A minibinder for a Caenorhabditis nigoni F-box associated protein

A methionine in a loop-and-strand segment marks this site on the target, an F-box associated domain-containing protein from Caenorhabditis nigoni. All structures and binding changes here come from computation, and none has been observed experimentally.

Target sequence: MFNWISTRQKSVKKFDLLLNHIKDSDLNYFFENIKVTDTLEMNVLPSLEYRPQCCQQLDTIDCQNVFWWRVEHFLMFDCRKIMLEDTHLTNDNIVWLLECWMDGSGLKRLQKMAINGNNLNRNVIVRKVKHILLDREAISAMSESVIPEIADGGAMIEREDGVKAIIPFILPGRMVFRQFELYVLDKPNQQE

Starting binder, 64 residues: MREEIIEKIKELIRIQEELMAENGATENSVEDLKRLKDYLKQYKAGEIPDEIILHKLGAFQIVE

The binder's first helix lies against that methionine, Met175. Its second helix faces the target's Glu85 and Arg178, its third faces Asp86 and Asn118, and a terminal strand pairs with the target's backbone. Each variant mutates the working design, the best binder so far, and is compared with it.

Can Q42A with A59E be regarded as beneficial for engaging the target?

Prediction: No, it is detrimental. In the binder's third helix, Glu59 gains a hydrogen bond to the target's Asn116, but loses alanine's backbone bond to Gln179 and brings negative charge near Asp86, a plausible cost. Gln42 had only grazed the target.

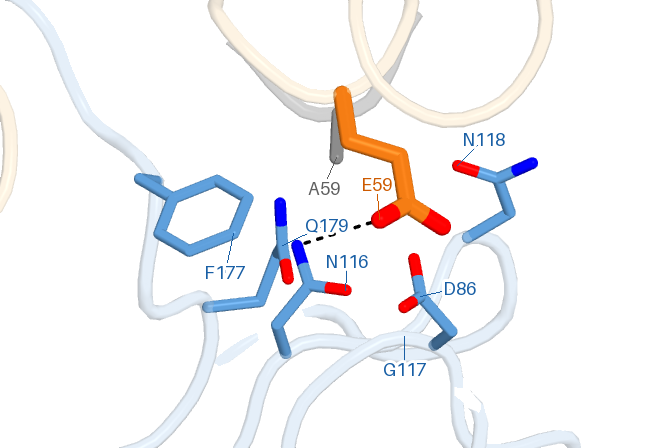
A59E near the target's Asp86, Asn116 and Phe177, with the old side chain gray, the new one orange and target residues blue. These views use one predicted model apiece and draw its polar contacts as dashes; the text goes by what most predictions agree on, which may be fewer bonds.

Suppose E27S and H55F were introduced. What would happen to binding?

Prediction: It would likely improve. Ser27, in the second helix, removes a negative charge beside the target's Glu149. Phe55, in the third, keeps histidine's packing on the target's Asp86 and Asn118 and adds His88. Reduced repulsion and broader packing could each help, and both mutations enter the working design.

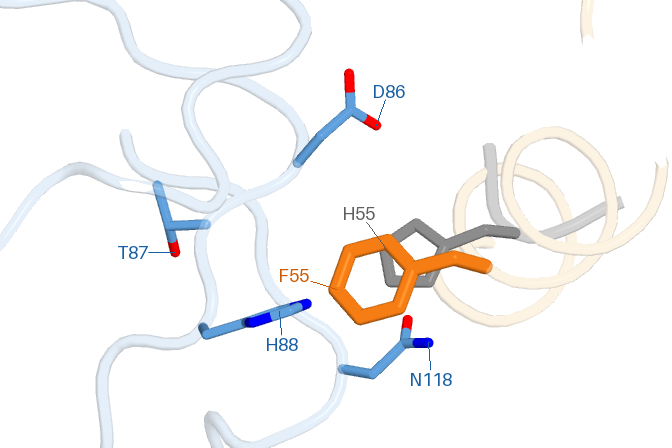
H55F beside the target's Asp86, His88 and Asn118.

Would the N23Q, K56R variant outcompete the working design?

Prediction: No, plausibly it would lose by a wide margin. Asn23, in the first helix, hydrogen-bonds to the target's Gly173 backbone and to Arg174, whereas the longer glutamine only brushes them. Arg56 preserves lysine's salt bridge to the target's Asp86 and adds a bond to Gln64, so suspicion falls more on position 23.

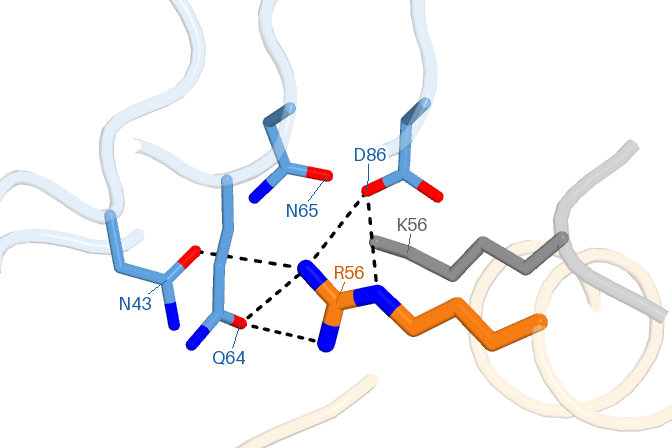
K56R among the target's Gln64, Asn65 and Asp86.

Say we engineered in N23E and R35Y. Gain, loss, or no real change in binding?

Prediction: A large loss. Glu23 trades asparagine's hydrogen bonds for a salt bridge to the target's Arg174, and the binder's Leu19 loses its packing on Arg174 and Met175. Tyr35, in the second helix, hydrogen-bonds to the target's Asp62 and Glu85 but gives up arginine's salt bridge to Glu85. Either exchange could be costly.

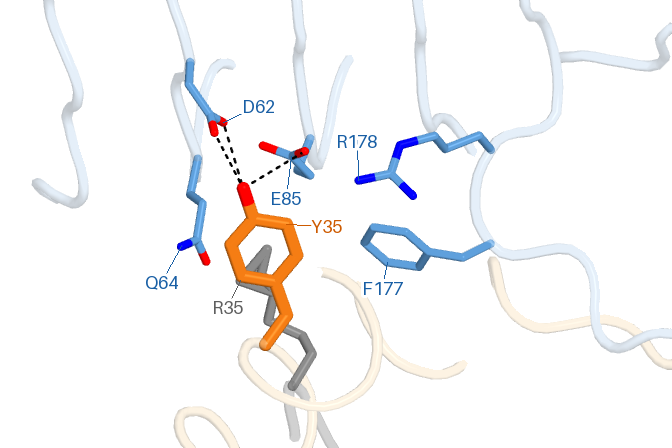
R35Y near the target's Asp62, Gln64, Glu85 and Phe177.

Does N23D with F55N leave affinity intact?

Prediction: No, affinity drops. Asp23 also swaps asparagine's bonds for a salt bridge to the target's Arg174. Small, polar Asn55 makes no lasting contact where phenylalanine covered the target's Asp86, His88 and Asn118, and that lost packing probably contributes.

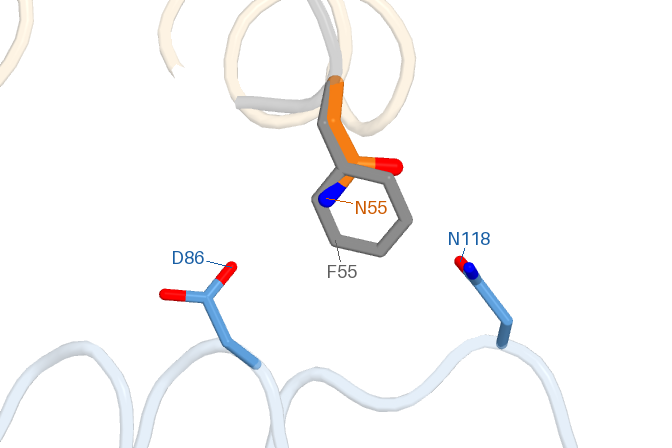
F55N beside the target's Asp86 and Asn118, with the old binder laid onto the new pose.

Can E31Y with A59Q be considered beneficial for binding?

Prediction: Yes, it is beneficial. Tyr31, in the second helix, gives up a salt bridge to the target's Arg178 but hydrogen-bonds to Glu85 and rests on Phe177. Gln59 retains alanine's contacts and adds hydrogen bonds to the target's Asp86 and the backbones of Asp86 and Gly117. A neutral amide, able to donate and accept bonds, seems suited to this polar patch. Both mutations are kept, and the credit cannot be divided.

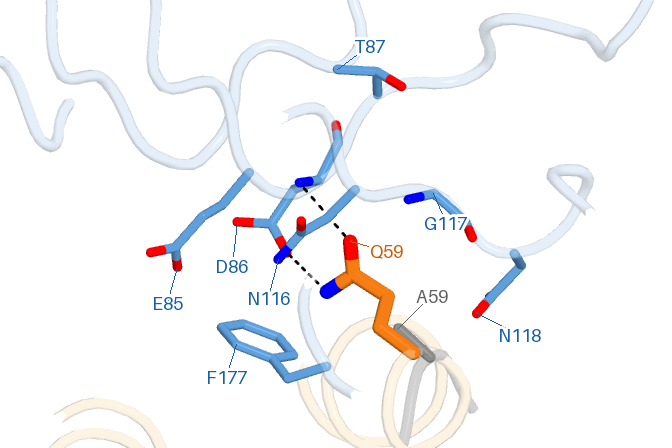
A59Q among the target's Asp86, Gly117, Asn118 and Phe177.

Suppose the binder carried F60L and V63A. How would binding respond?

Prediction: Probably little change at all, so neither is adopted. Leu60, just before the terminal strand, still packs on the target's Met175 and Phe177. Ala63 loses valine's contact with the target's Pro172 and Val176 but keeps the backbone pairing with Gly173 and Arg174, which may matter more.

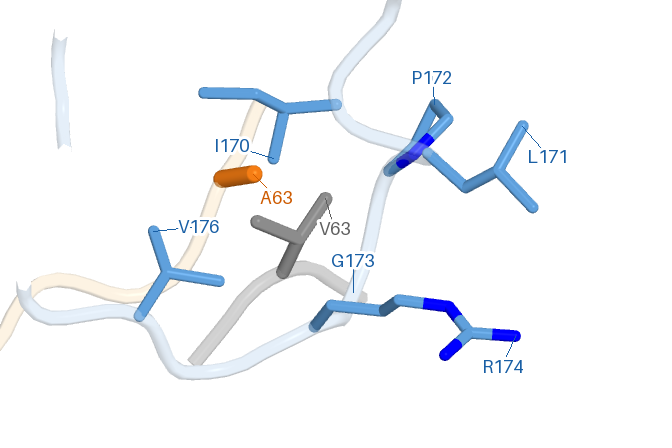
V63A beside the target's Ile170, Pro172, Gly173 and Arg174.

Would the E47K, Q59K variant beat the working design for the target?

Prediction: No, it would plausibly lose heavily. Lys47, in a loop that previously made only glancing contact, reaches the target's Asn20. Lys59 forms a salt bridge with the target's Asp86 but loses glutamine's bonds to the target backbone and its packing on Phe177. The binder's Tyr31 also lets go of Glu85 and Phe177. Opposite charge seems a poor substitute for this network.

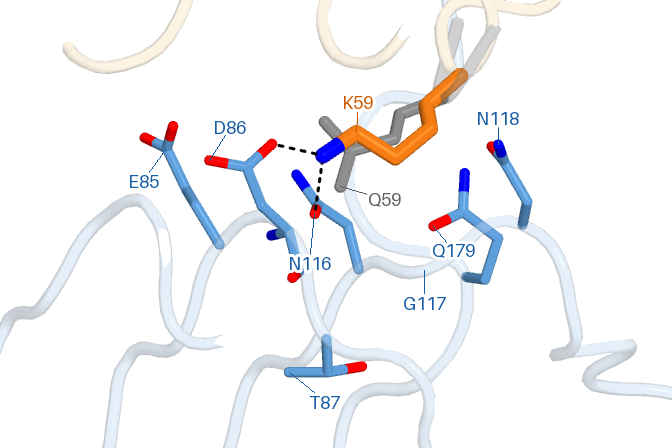
Q59K near the target's Asp86, Asn116, Gly117 and Asn118.

Say we built in F60R and E64K. Gain, loss, or no real change?

Prediction: A large loss. Arg60 touches the target's Met175 and Phe177 as phenylalanine did, and terminal residue 64 scarcely meets the target in either form, so their contacts explain little. Charge on a nonpolar patch may be costly. The binder's Tyr31 also loses its bond to the target's Glu85.

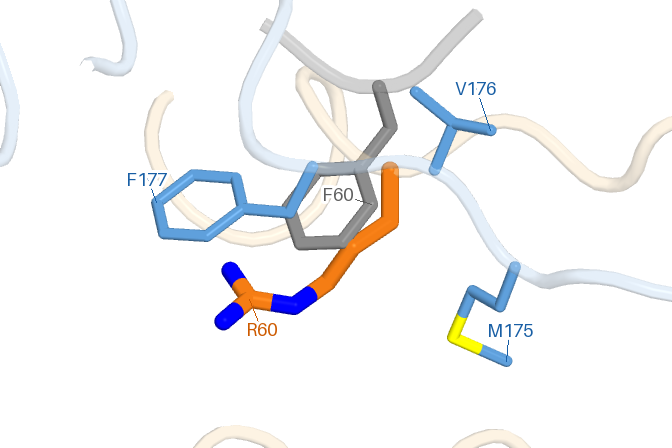
F60R against the target's Met175, Val176 and Phe177.

Is affinity preserved with L36F and Q42R?

Prediction: No, it drops sharply. Both second-helix positions gain contacts, Phe36 packing on the target's Met175 and Arg42 hydrogen-bonding to Asn20. However, the binder's Tyr31 loses the target's Glu85 and Phe177, perhaps because the added bulk shifts the helix.

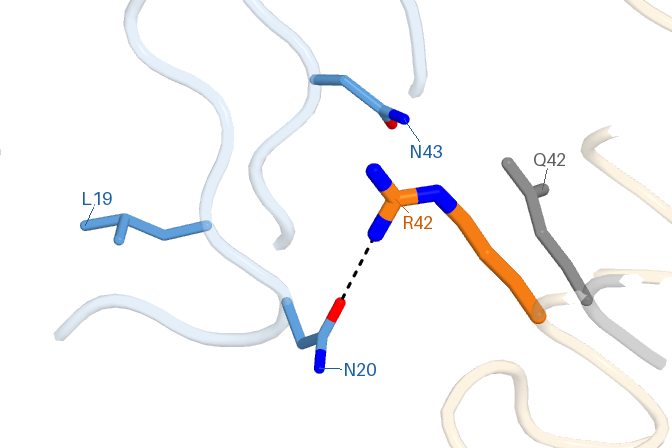
Q42R near the target's Leu19, Asn20 and Asn43.

Can V63Y with E64R be regarded as helping the binder engage?

Prediction: No, it is inconsequential, and the working design stands. Tyr63 keeps valine's backbone pairing and its packing on the target's Ile170 and Val176, losing only Pro172. Arg64 remains peripheral. With alanine also tolerated, side-chain size at 63 appears to matter little.

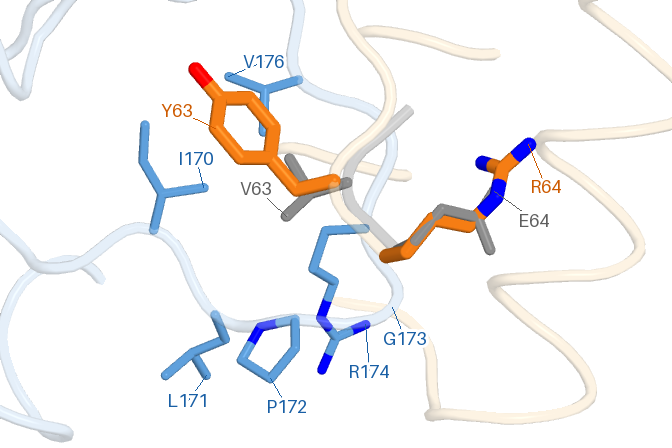
V63Y and E64R near the target's Ile170, Pro172, Gly173 and Val176.

Suppose E47Q and Q59M were introduced. What would become of binding?

Prediction: It would probably weaken. Gln47 stays at the fringe of the interface. Met59 packs on the target's Gly117 and Phe177 but cannot reproduce glutamine's side-chain hydrogen bonds, suggesting that filling this space is not enough.

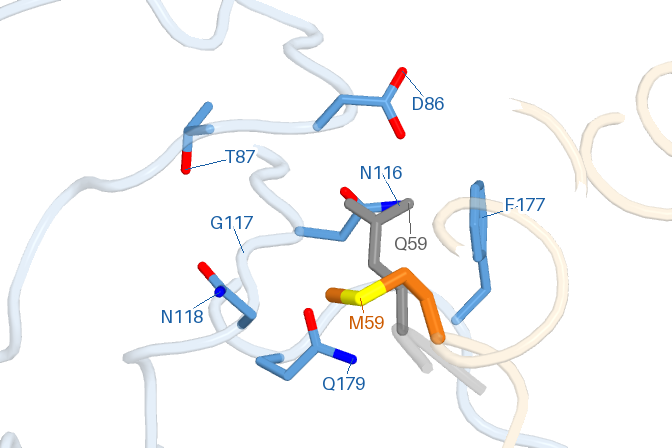
Q59M among the target's Asp86, Gly117, Asn118 and Phe177.

Would the D32N, G58Q variant outcompete the working design?

Prediction: Yes, plausibly it would. Asn32, in the second helix, exchanges aspartate's packing on the target's Phe177 for a hydrogen bond to the Met175 backbone, whose carbonyl an amide can donate to. In the third helix, Gln58 packs on and hydrogen-bonds to the target's Asn118, which glycine hardly reached. Either could help, and both are carried forward.

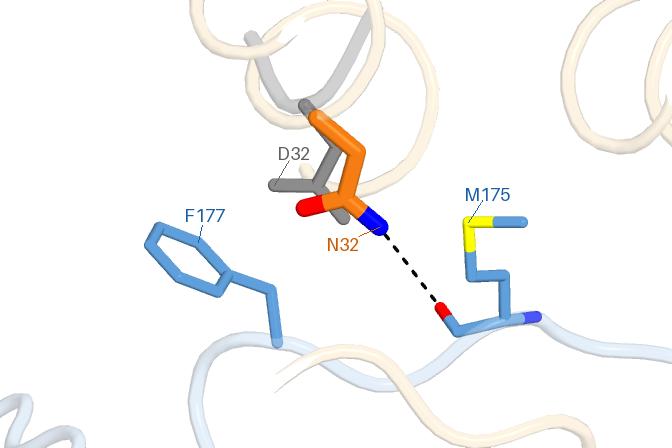
D32N beside the target's Met175 and Phe177.

Say we made I52F and Q61A. Gain, loss, or no real change in binding?

Prediction: Loss. Phe52, in the third helix, keeps isoleucine's contact with the target's Phe67 and adds Leu45, while Ala61 preserves strand pairing with Val176. The cause is unclear, though the binder's Phe55 loses its packing on the target's Phe67, as does Arg35 on Glu85.

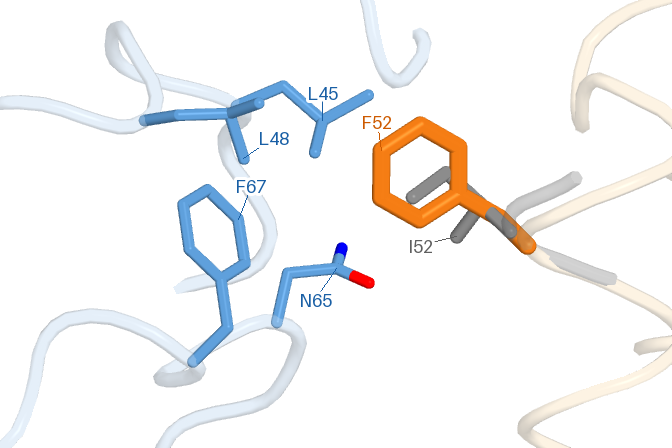
I52F near the target's Leu45, Leu48 and Phe67.

Does Y31W with Q59N leave affinity intact?

Prediction: No, it falls steeply, though the modelled complex is too uncertain to assign contacts. Tryptophan lacks the hydroxyl that suits the target's Glu85, and asparagine may be too short to reach Asp86 and Gly117 as glutamine does. Both explanations are conjecture.

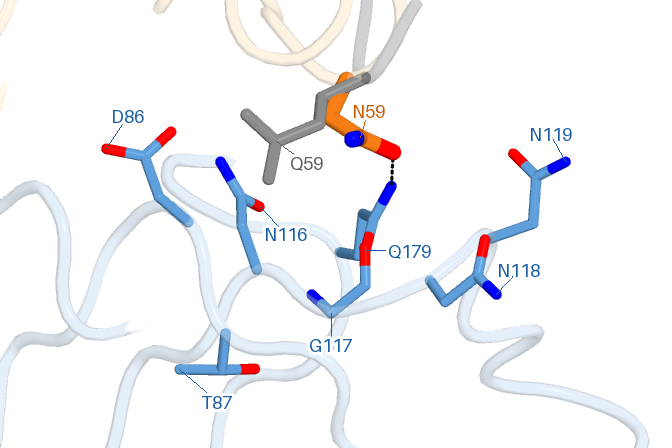
Q59N near the target's Asp86, Gly117 and Asn118.

The best design overall carries E27S, E31Y, D32N, H55F, G58Q and A59Q. It is predicted to bind far better than the start, with a confidently modelled interface.

Final sequence: MREEIIEKIKELIRIQEELMAENGATSNSVYNLKRLKDYLKQYKAGEIPDEIILFKLQQFQIVE

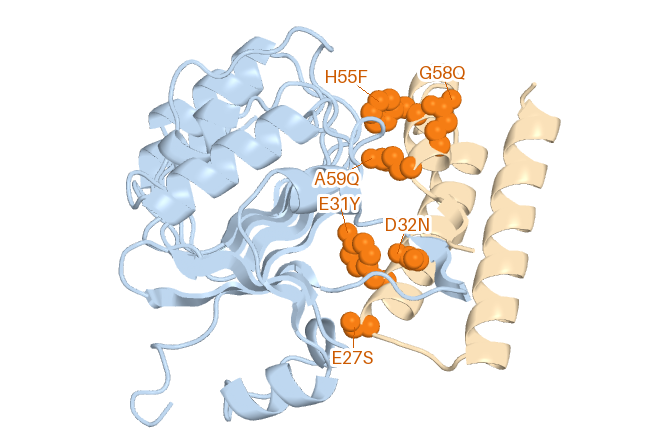
The final complex, with the target pale blue, the binder pale orange and side chains that differ from the start as orange spheres.

What does this target want from a binder? Mutations came in pairs, so single-position preferences are inferred. Around the target's Asp86, Gly117 and Asn118, the predictions favor phenylalanine at binder position 55 and glutamines at 58 and 59, with Lys56 supplying a salt bridge. Facing the target's Glu85 and Phe177, they favor Tyr31 and Arg35, and near its Glu149, a neutral residue at 27.

Along the target's Gly173 to Phe177, they favor asparagines at binder positions 23 and 32, a hydrophobic residue at 60 and intact backbone pairing at 61 and 63, with latitude in the side chain at 63. They disfavor replacing Asn23, charging 59 or 60, swapping Gln59 for methionine or asparagine, and probably adding bulk at 36 or 52. New contacts that come at the expense of established ones often accompany weaker predicted binding.